A phenylalanine on a surface loop, next to an arginine and a serine, is the landmark of this site on a bacterial HNH domain-containing protein. The binder is a nanobody of 119 residues. Every structure and change in binding described here comes from computer prediction, not laboratory measurement.

Target sequence: MIPKVKRIRLKGVALKKLCEAVYDRDSGLCVNCSRFVEPGVKPHHEPLKSQGGQDRLEDMAMLCNDCHYLRHNAAEGVVIGQKVKAYLSTKYDHQE

Starting nanobody: EVQLQESGGGLVQAGGSLRLSCAASGRTISDYIVGWFRQAPGKEREFVAEIQSDDGTTYYADSVKGRFTISRDNAKNTVYLQMNSLKPEDTAVYYCAAWREGLPEKIYWGQGTQVTVSS

Structure prediction before any mutation:
């Protein structure tokens, strides 16, 4: 029995496929402000990668560049993070 | 359900102008974020311009900034794309699309209108 590794980091094709899956799940739209997000923009991690966010669907959501910047650099970014976490909870935490 | 119909496409010479219209029915267009997208043959559909619901804030792709203007006329329930200084590279089928602010599950697409810019 192999315990699940909490530090999931992906590279190459696997990362590209994950990013595309996040983009498709979120309809190419910023989860915070609903602005269209260009394909190829890297998904945001919530929780932040420094706080344990993993390369997986349950920890990732699309943010436009402006909301992503605010999440990292402004006091209002706490509200953005809370909104992203709530969104992801609607997708994953109600299973079972 | 909102229904979108584009019009105003056509053939125009380089340097010319066109105005595209996206007429909405079934719903009030100002309740939606509206975007213009375009797709040239053999290319992926790309973002052109967007106008936010409520406050009307606009965003543009870098390739069209300064040449294209998106606007909304609530009385006519219509969104426009004014295209100036057209280039052959702007040749594409242009689509309008609408979605609600928040956690939208669906983007509503128009049928598209052809714009052809002759060199």
């Amino acid at each position: 029995m192999i315990p699940k590794v909490k530090r999931i980091r992906l590279k190459g094709v696997a990362l590209k496929k994950l990013c595309e899956a996040v983009y498709d799940r979120d309809s190419g739209l910023c989860v915070n402000c609903s602005r269209f997000v260009e394909p190829g923009v890297k998904p945001h991690h919530e929780p932040l990668k420094s706080q344990g966010g993993q390369d997986r669907l349950e920890d990732m959501a699309m943010l436009c560049n402006d909301c992503h910047y605010l999440r990292h650099n402004a006091a209002e970014g706490v509200v953005i993070g809370q909104k992203v976490k709530a969104y992801l909870s609607t997708k994953y935490d109600h299973q079972e | 359900e909102v229904q979108l119909q584009e019009s105003g496409g056509g053939l125009v010479q380089a340097g010319g102008s066109l105005r595209l219209s996206c007429a909405a029915s079934g719903r009030t267009i100002s309740d939606y974020i509206v975007g213009w997208f375009r797709q040239a043959p053999g290319k992926e559909r790309e973002f052109v311009a967007e106008i936010q619901s409520d406050d009307g804030t606009t965003y543009y792709a870098d390739s069209v900034k300064g040449r294209f203007t998106i606007s909304r006329d609530n009385a006519k329930n219509t969104v426009y794309l004014q295209m100036n200084s057209l280039k052959p590279e702007d040749t594409a089928v242009y689509y309008c699309a609408a979605w609600r602010e928040g956690l939208p599950e669906k983007i509503y697409w128009g049928q598209g209108t052809q714009v052809t810019v002759s060199s």

Residues are numbered sequentially along each chain, not by an antibody scheme. At the start, the target's landmark F36 lies against the binder's framework residues F37 and F47 and against W99 in CDR3. The binder's CDR2 meets target R35, and CDR3 also reaches target L29, S34 and Y87. Each trial makes one mutation in the reference, meaning the best design so far, and is compared with it.

The binder's W99 rests on target L29 and F36 and hydrogen bonds to the backbone of target S34. Can a smaller ring do the same job in W99H? The variant is a far poorer predicted binder, and no reliable pose emerges. Histidine can still donate a hydrogen bond, but it probably offers too little nonpolar surface to cover both the leucine and the phenylalanine.

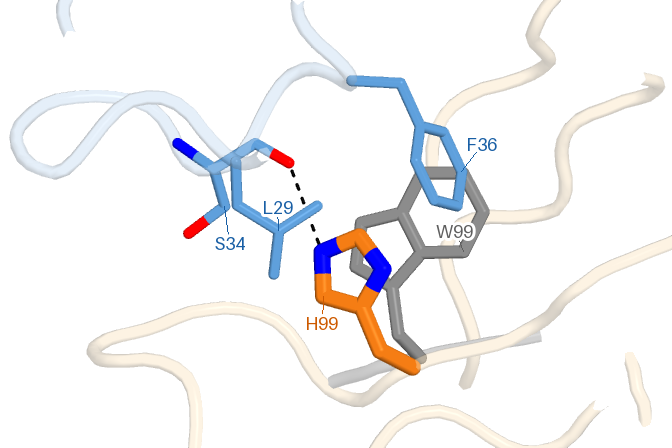
W99H beside target L29, S34 and F36, with the old side chain in gray, the new one in orange and target residues in blue. In every panel, a dashed line is a polar contact in that particular model; the description keeps to bonds found in a majority of the models.

In CDR2, Y59 lies against target R35. What happens when Y59E offers that arginine an opposite charge? Computed binding goes down sharply, and the nanobody has no dependable placement on the target. A salt bridge looks possible on paper, but the arginine may gain more from a flat aromatic face than from a flexible, well-hydrated carboxylate.

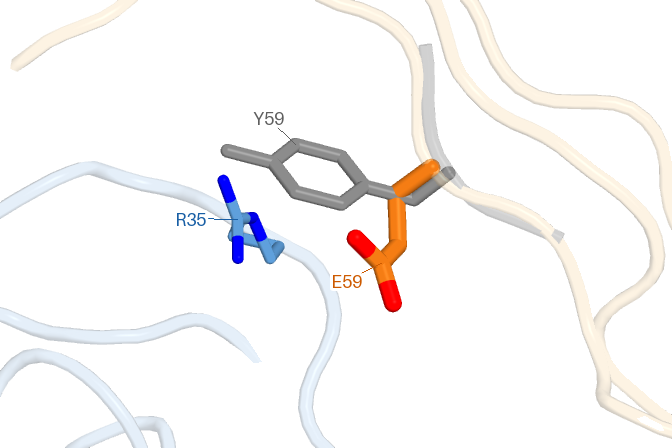
Y59E shown with target R35.

G102 in CDR3 uses its backbone to hydrogen bond with target S34. How does the loop respond to G102D? The modelled interaction gets much weaker, leaving no trustworthy pose to inspect. Aspartate adds bulk and charge where there was no side chain, and either could disturb the close approach of the backbone.

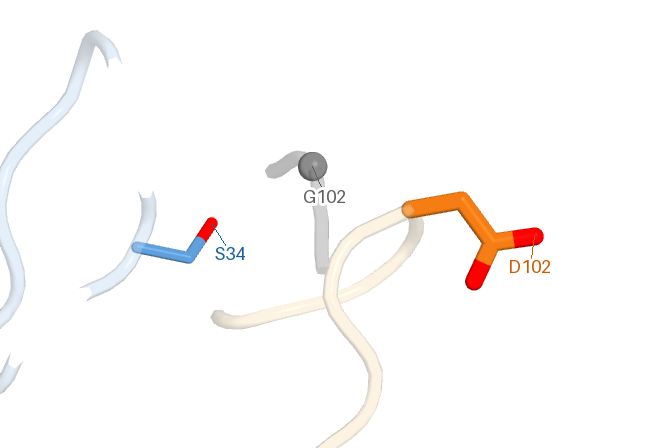
G102D shown with target S34.

Next door, the binder's E101 only grazes target C33 and S34. What does E101D do by keeping the charge and shortening the side chain? It gives a better predicted binder, which becomes the reference. D101 hydrogen bonds to target S34. Farther along CDR3, P104 gains contact with target V31, and E105 gains a backbone hydrogen bond with target S27. The shorter side chain seems to hold its carboxylate at the right distance from the serine, which may help seat the rest of the loop.

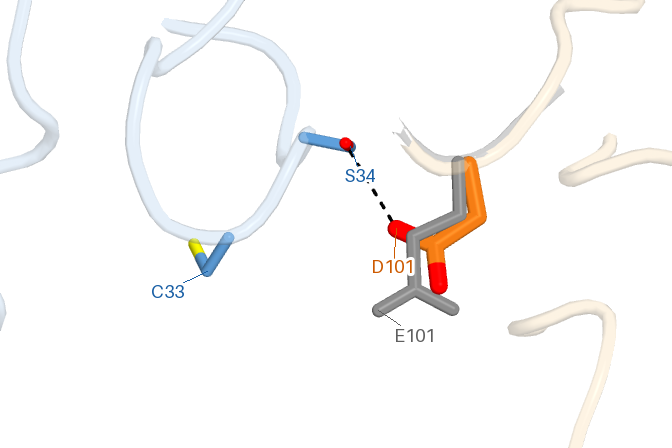
E101D beside target C33 and S34.

How does the same shortening play out as E105D, at the binder residue that now has a backbone hydrogen bond with target S27? Computed binding stays about level, and the reference keeps E105. The bond survives with aspartate, as is reasonable for a contact made through the main chain.

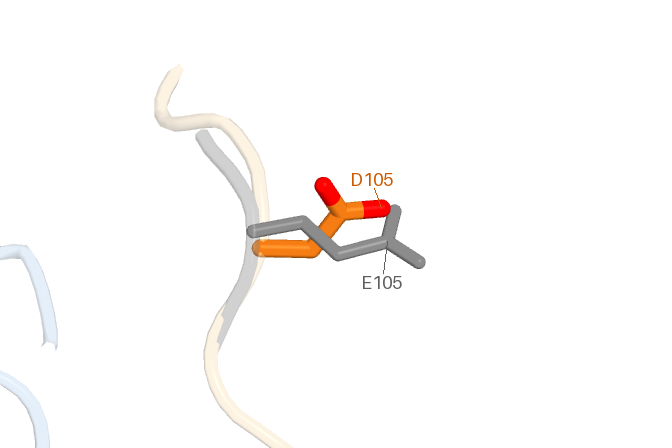
E105D, with no target residue near enough to be drawn.

I33 in CDR1 sits against target S34. What follows when I33N puts a polar side chain beside that serine? The modelled interaction is essentially unchanged, so I33 stays. The asparagine only skims the serine, which suggests that the isoleucine's contact contributes little.

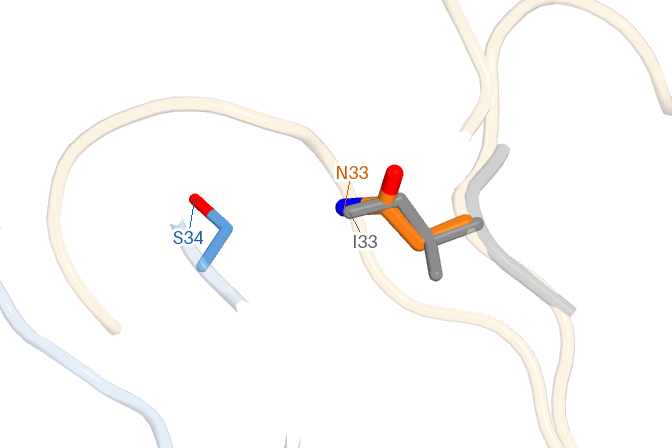
I33N shown with target S34.

The binder's R100 makes only glancing contact with target S34. What is the effect of removing its charge with R100Q? The variant is a poorer predicted binder. Glutamine brushes the serine much as arginine does, but the binder's P104 loses target D26 and V31, and its E105 loses the hydrogen bond with target S27. These distant losses suggest that the arginine helps hold CDR3 in shape.

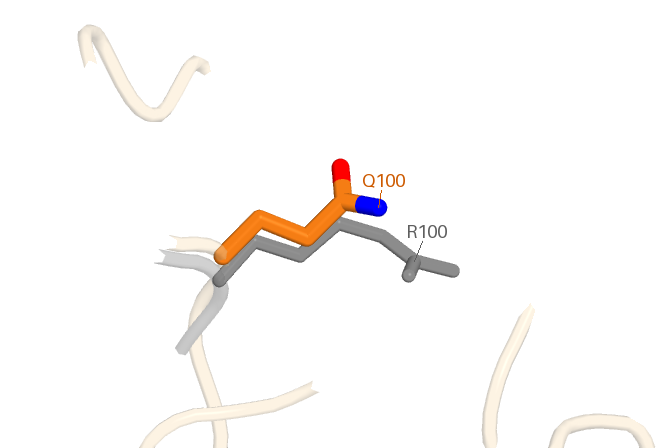
R100Q, with no target residue within drawing range.

Back at the binder's W99, which covers target L29 and F36 and bonds to the target's S34 backbone, how does the nonpolar replacement W99M fare? Computed binding drops steeply, with no convincing pose. Methionine is hydrophobic but has neither a ring nor an NH donor. Taken with the histidine result, this suggests that the site needs the broad, rigid indole, perhaps together with its hydrogen bond.

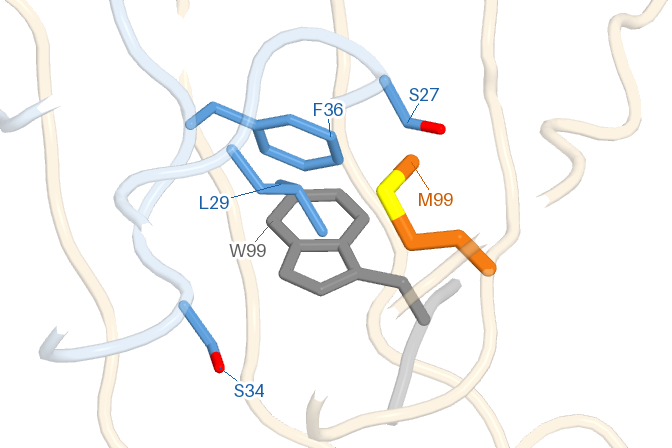
W99M among target S27, L29, S34 and F36.

The reference's D101 hydrogen bonds to target S34. What if D101V substitutes a compact nonpolar side chain? The modelled interaction gets weaker. Valine has no polar group to offer and scarcely reaches the serine. Both glutamate and valine miss the bond and rank below aspartate, so this position appears to need short length and a hydrogen bond acceptor together.

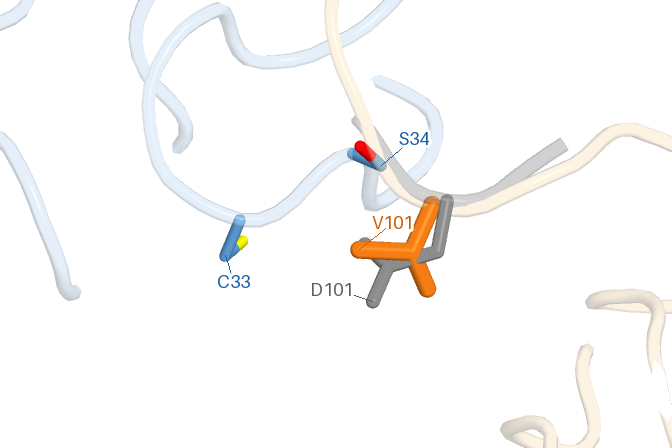
D101V beside target C33 and S34.

L103 in CDR3 leans on Y87, in a helix of the target. How does the larger, aromatic side chain of L103F fit there? Computed binding goes up, and the mutation joins D101 in the reference. F103 keeps the contact with target Y87 and adds target K83, A86 and T90. These residues line one face of the helix, and the ring probably covers their nonpolar parts more fully than leucine can.

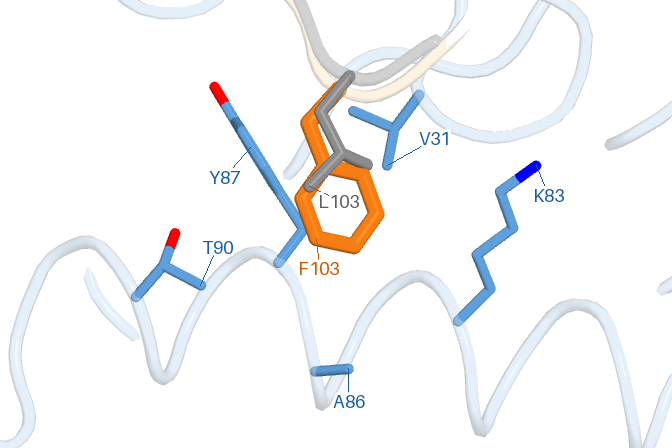
L103F with target V31, K83, A86, Y87 and T90.

The binder's P104 nestles among target D26, L29, V31 and Y87. What does a second aromatic ring bring in P104Y? The result is a much poorer predicted binder. The tyrosine gives up the proline's contacts and merely brushes target T90, while the binder's I107 loses touch with target S27. The hollow likely suits a compact ring, and the loop may also depend on proline's fixed backbone bend.

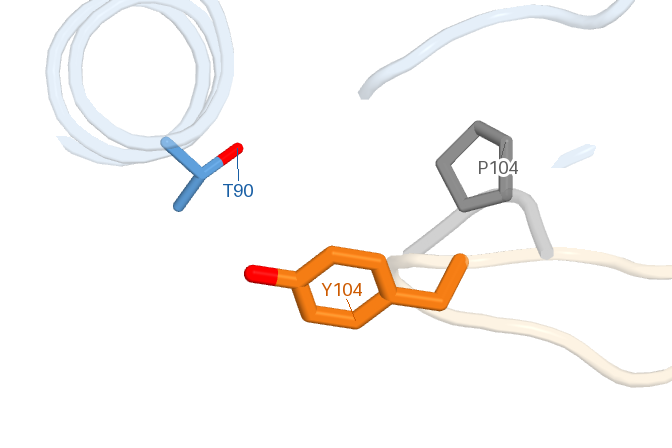
P104Y near target T90, with the old binder laid onto the new pose.

G102 still makes the binder's backbone hydrogen bond with target S34. How is an uncharged side chain received there, in G102L? The modelled interaction weakens greatly. The hydrogen bond persists, so the contacts do not explain the drop. Since leucine and aspartate both fare badly, bulk or strain in the loop is a likelier cause than charge alone.

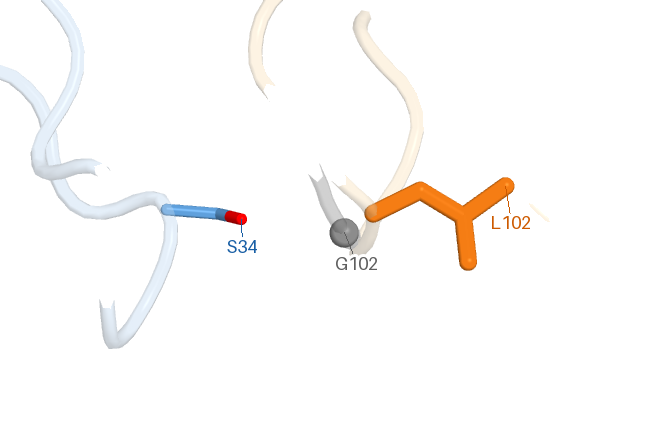
G102L shown with target S34.

With F103 now in the binder, E105 retains its backbone hydrogen bond with target S27. What does E105D do in this setting? Computed binding falls a long way. D105 hardly meets target S27, and F103 loses target K83, A86 and T90. The same mutation was neutral beside L103, so the phenylalanine's wider contact seems to depend on a loop position that aspartate disturbs. A harmless substitution need not stay harmless once its neighbours change.

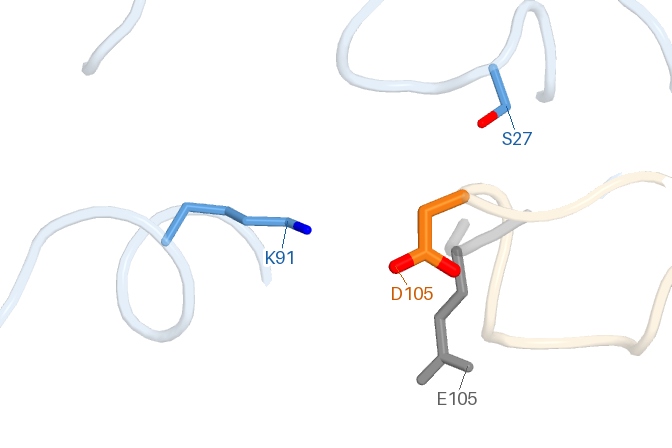
E105D with target S27 and K91.

Toward the end of CDR3, I107 lies against target S27 and L29. Does moving the side chain's branch point with I107L matter? The variant is about as good a predicted binder as the reference, which keeps I107. Leucine touches the same target residues, so the exact shape of this aliphatic group appears unimportant.

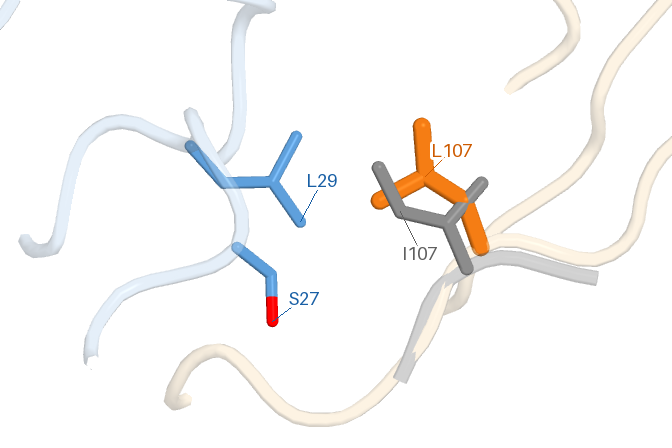
I107L beside target S27 and L29.

What about G102S, which adds a small polar side chain at the binder's backbone link to target S34? Computed binding holds steady, and the reference keeps glycine. The hydrogen bond remains, and the neighbouring F103 picks up target V31 without an overall gain. Glycine is thus not the only option here. Serine is probably small enough to fit where aspartate and leucine do not.

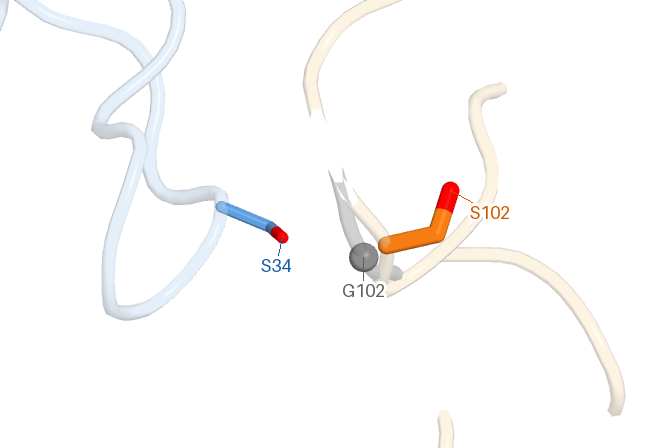
G102S shown with target S34.

The binder's I107 still contacts target S27 and L29. What comes of restricting its backbone with I107P? The modelled interaction gets stronger, and P107 enters the reference alongside D101 and F103. The proline only grazes target S27 and leaves target L29, and the binder's E105 loses its hydrogen bond with target S27. Meanwhile F103 gains target V31, but it also does so in the neutral G102S variant, so the contacts alone do not account for the improvement. Proline may stiffen the base of CDR3 in a shape that suits the site.

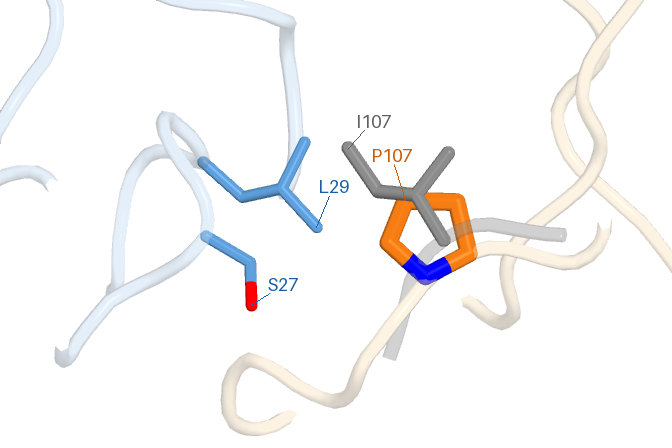
I107P beside target S27 and L29.

P107 has only a light touch on target S27. How does P107N, which could offer that serine a hydrogen bond, compare? Computed binding goes down heavily, and no pose can be trusted. Isoleucine, leucine and proline all work at this position, so it seems to favor a nonpolar side chain, with proline's rigidity as a possible extra benefit.

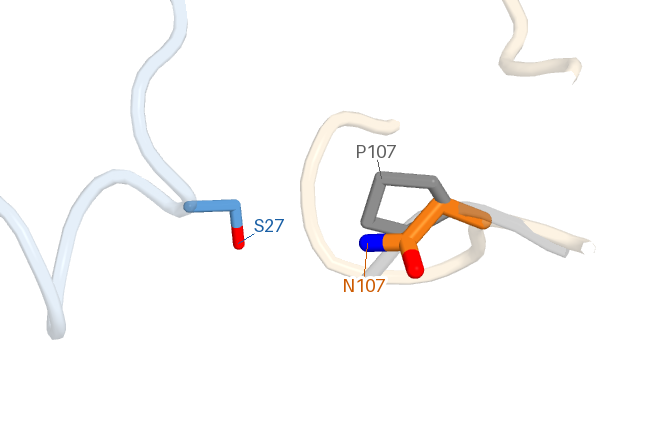
P107N shown with target S27.

S53 in CDR2 has no consistent contact with the target. What happens when S53W places a large ring there? This makes a far poorer predicted binder, without a credible pose. No lost contact explains it, though the tryptophan may crowd the neighbouring binder loops or distort CDR2, which carries the residues facing target R35.

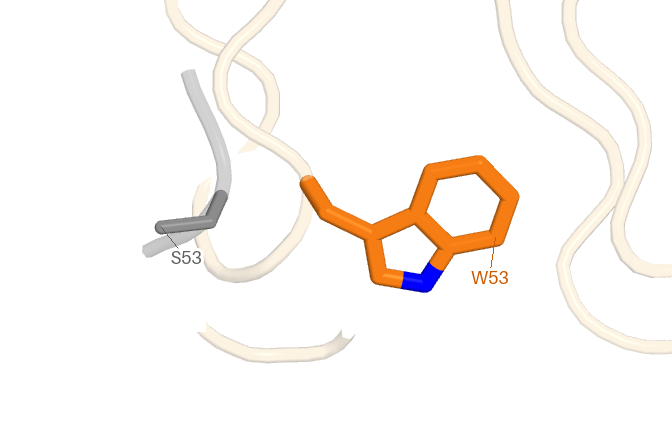
S53W with the variant laid onto the earlier design's pose and no target residue close enough to be drawn.

Now that the binder carries P107, how does G102L behave at the glycine whose backbone bonds to target S34? Once again the modelled interaction is much weaker, and this time the nanobody finds no reliable placement. The repeat supports the inference that this part of the loop has room for only a very small side chain.

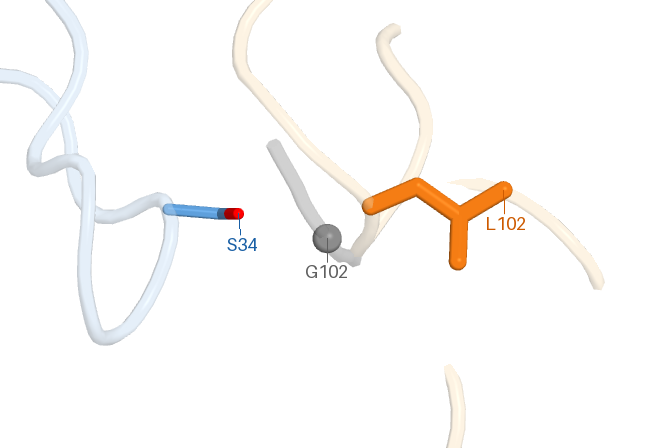
G102L in the P107 background, shown with target S34.

The best design overall carries E101D, L103F and I107P. It is a far better predicted binder than the starting nanobody, and its interface is modelled with confidence.

Final nanobody: EVQLQESGGGLVQAGGSLRLSCAASGRTISDYIVGWFRQAPGKEREFVAEIQSDDGTTYYADSVKGRFTISRDNAKNTVYLQMNSLKPEDTAVYYCAAWRDGFPEKPYWGQGTQVTVSS

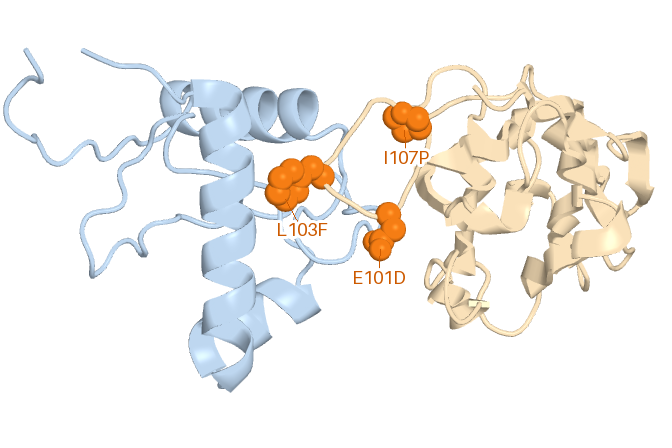
The whole final complex, with the target in pale blue, the binder in pale orange and the side chains that differ from the start as orange spheres.

For this target, the predictions favor aromatic side chains against the exposed loop. The binder's W99 covers target L29 and F36, and its Y59 lies against target R35. The binder's F37, F47 and E50 also meet this stretch, although no trial tests them. Target S34 is best served by a short hydrogen bond acceptor at binder position 101, with glycine or serine at 102 so that the backbone can come close. The target helix from K83 to T90 favors phenylalanine over leucine at binder position 103, and the hollow formed by target D26, L29, V31 and Y87 suits the compact proline at 104.

The predictions also favor residues that seem to shape CDR3 more than they grip the target: arginine at 100, proline at 107 and, once F103 is present, glutamate at 105. Binder position 33 is more forgiving, accepting isoleucine or asparagine. The changes to avoid in the binder are shrinking W99, trading Y59 for an acid, removing the acceptor at 101, putting a polar side chain such as asparagine at 107, and adding bulk at 53, 102 or 104.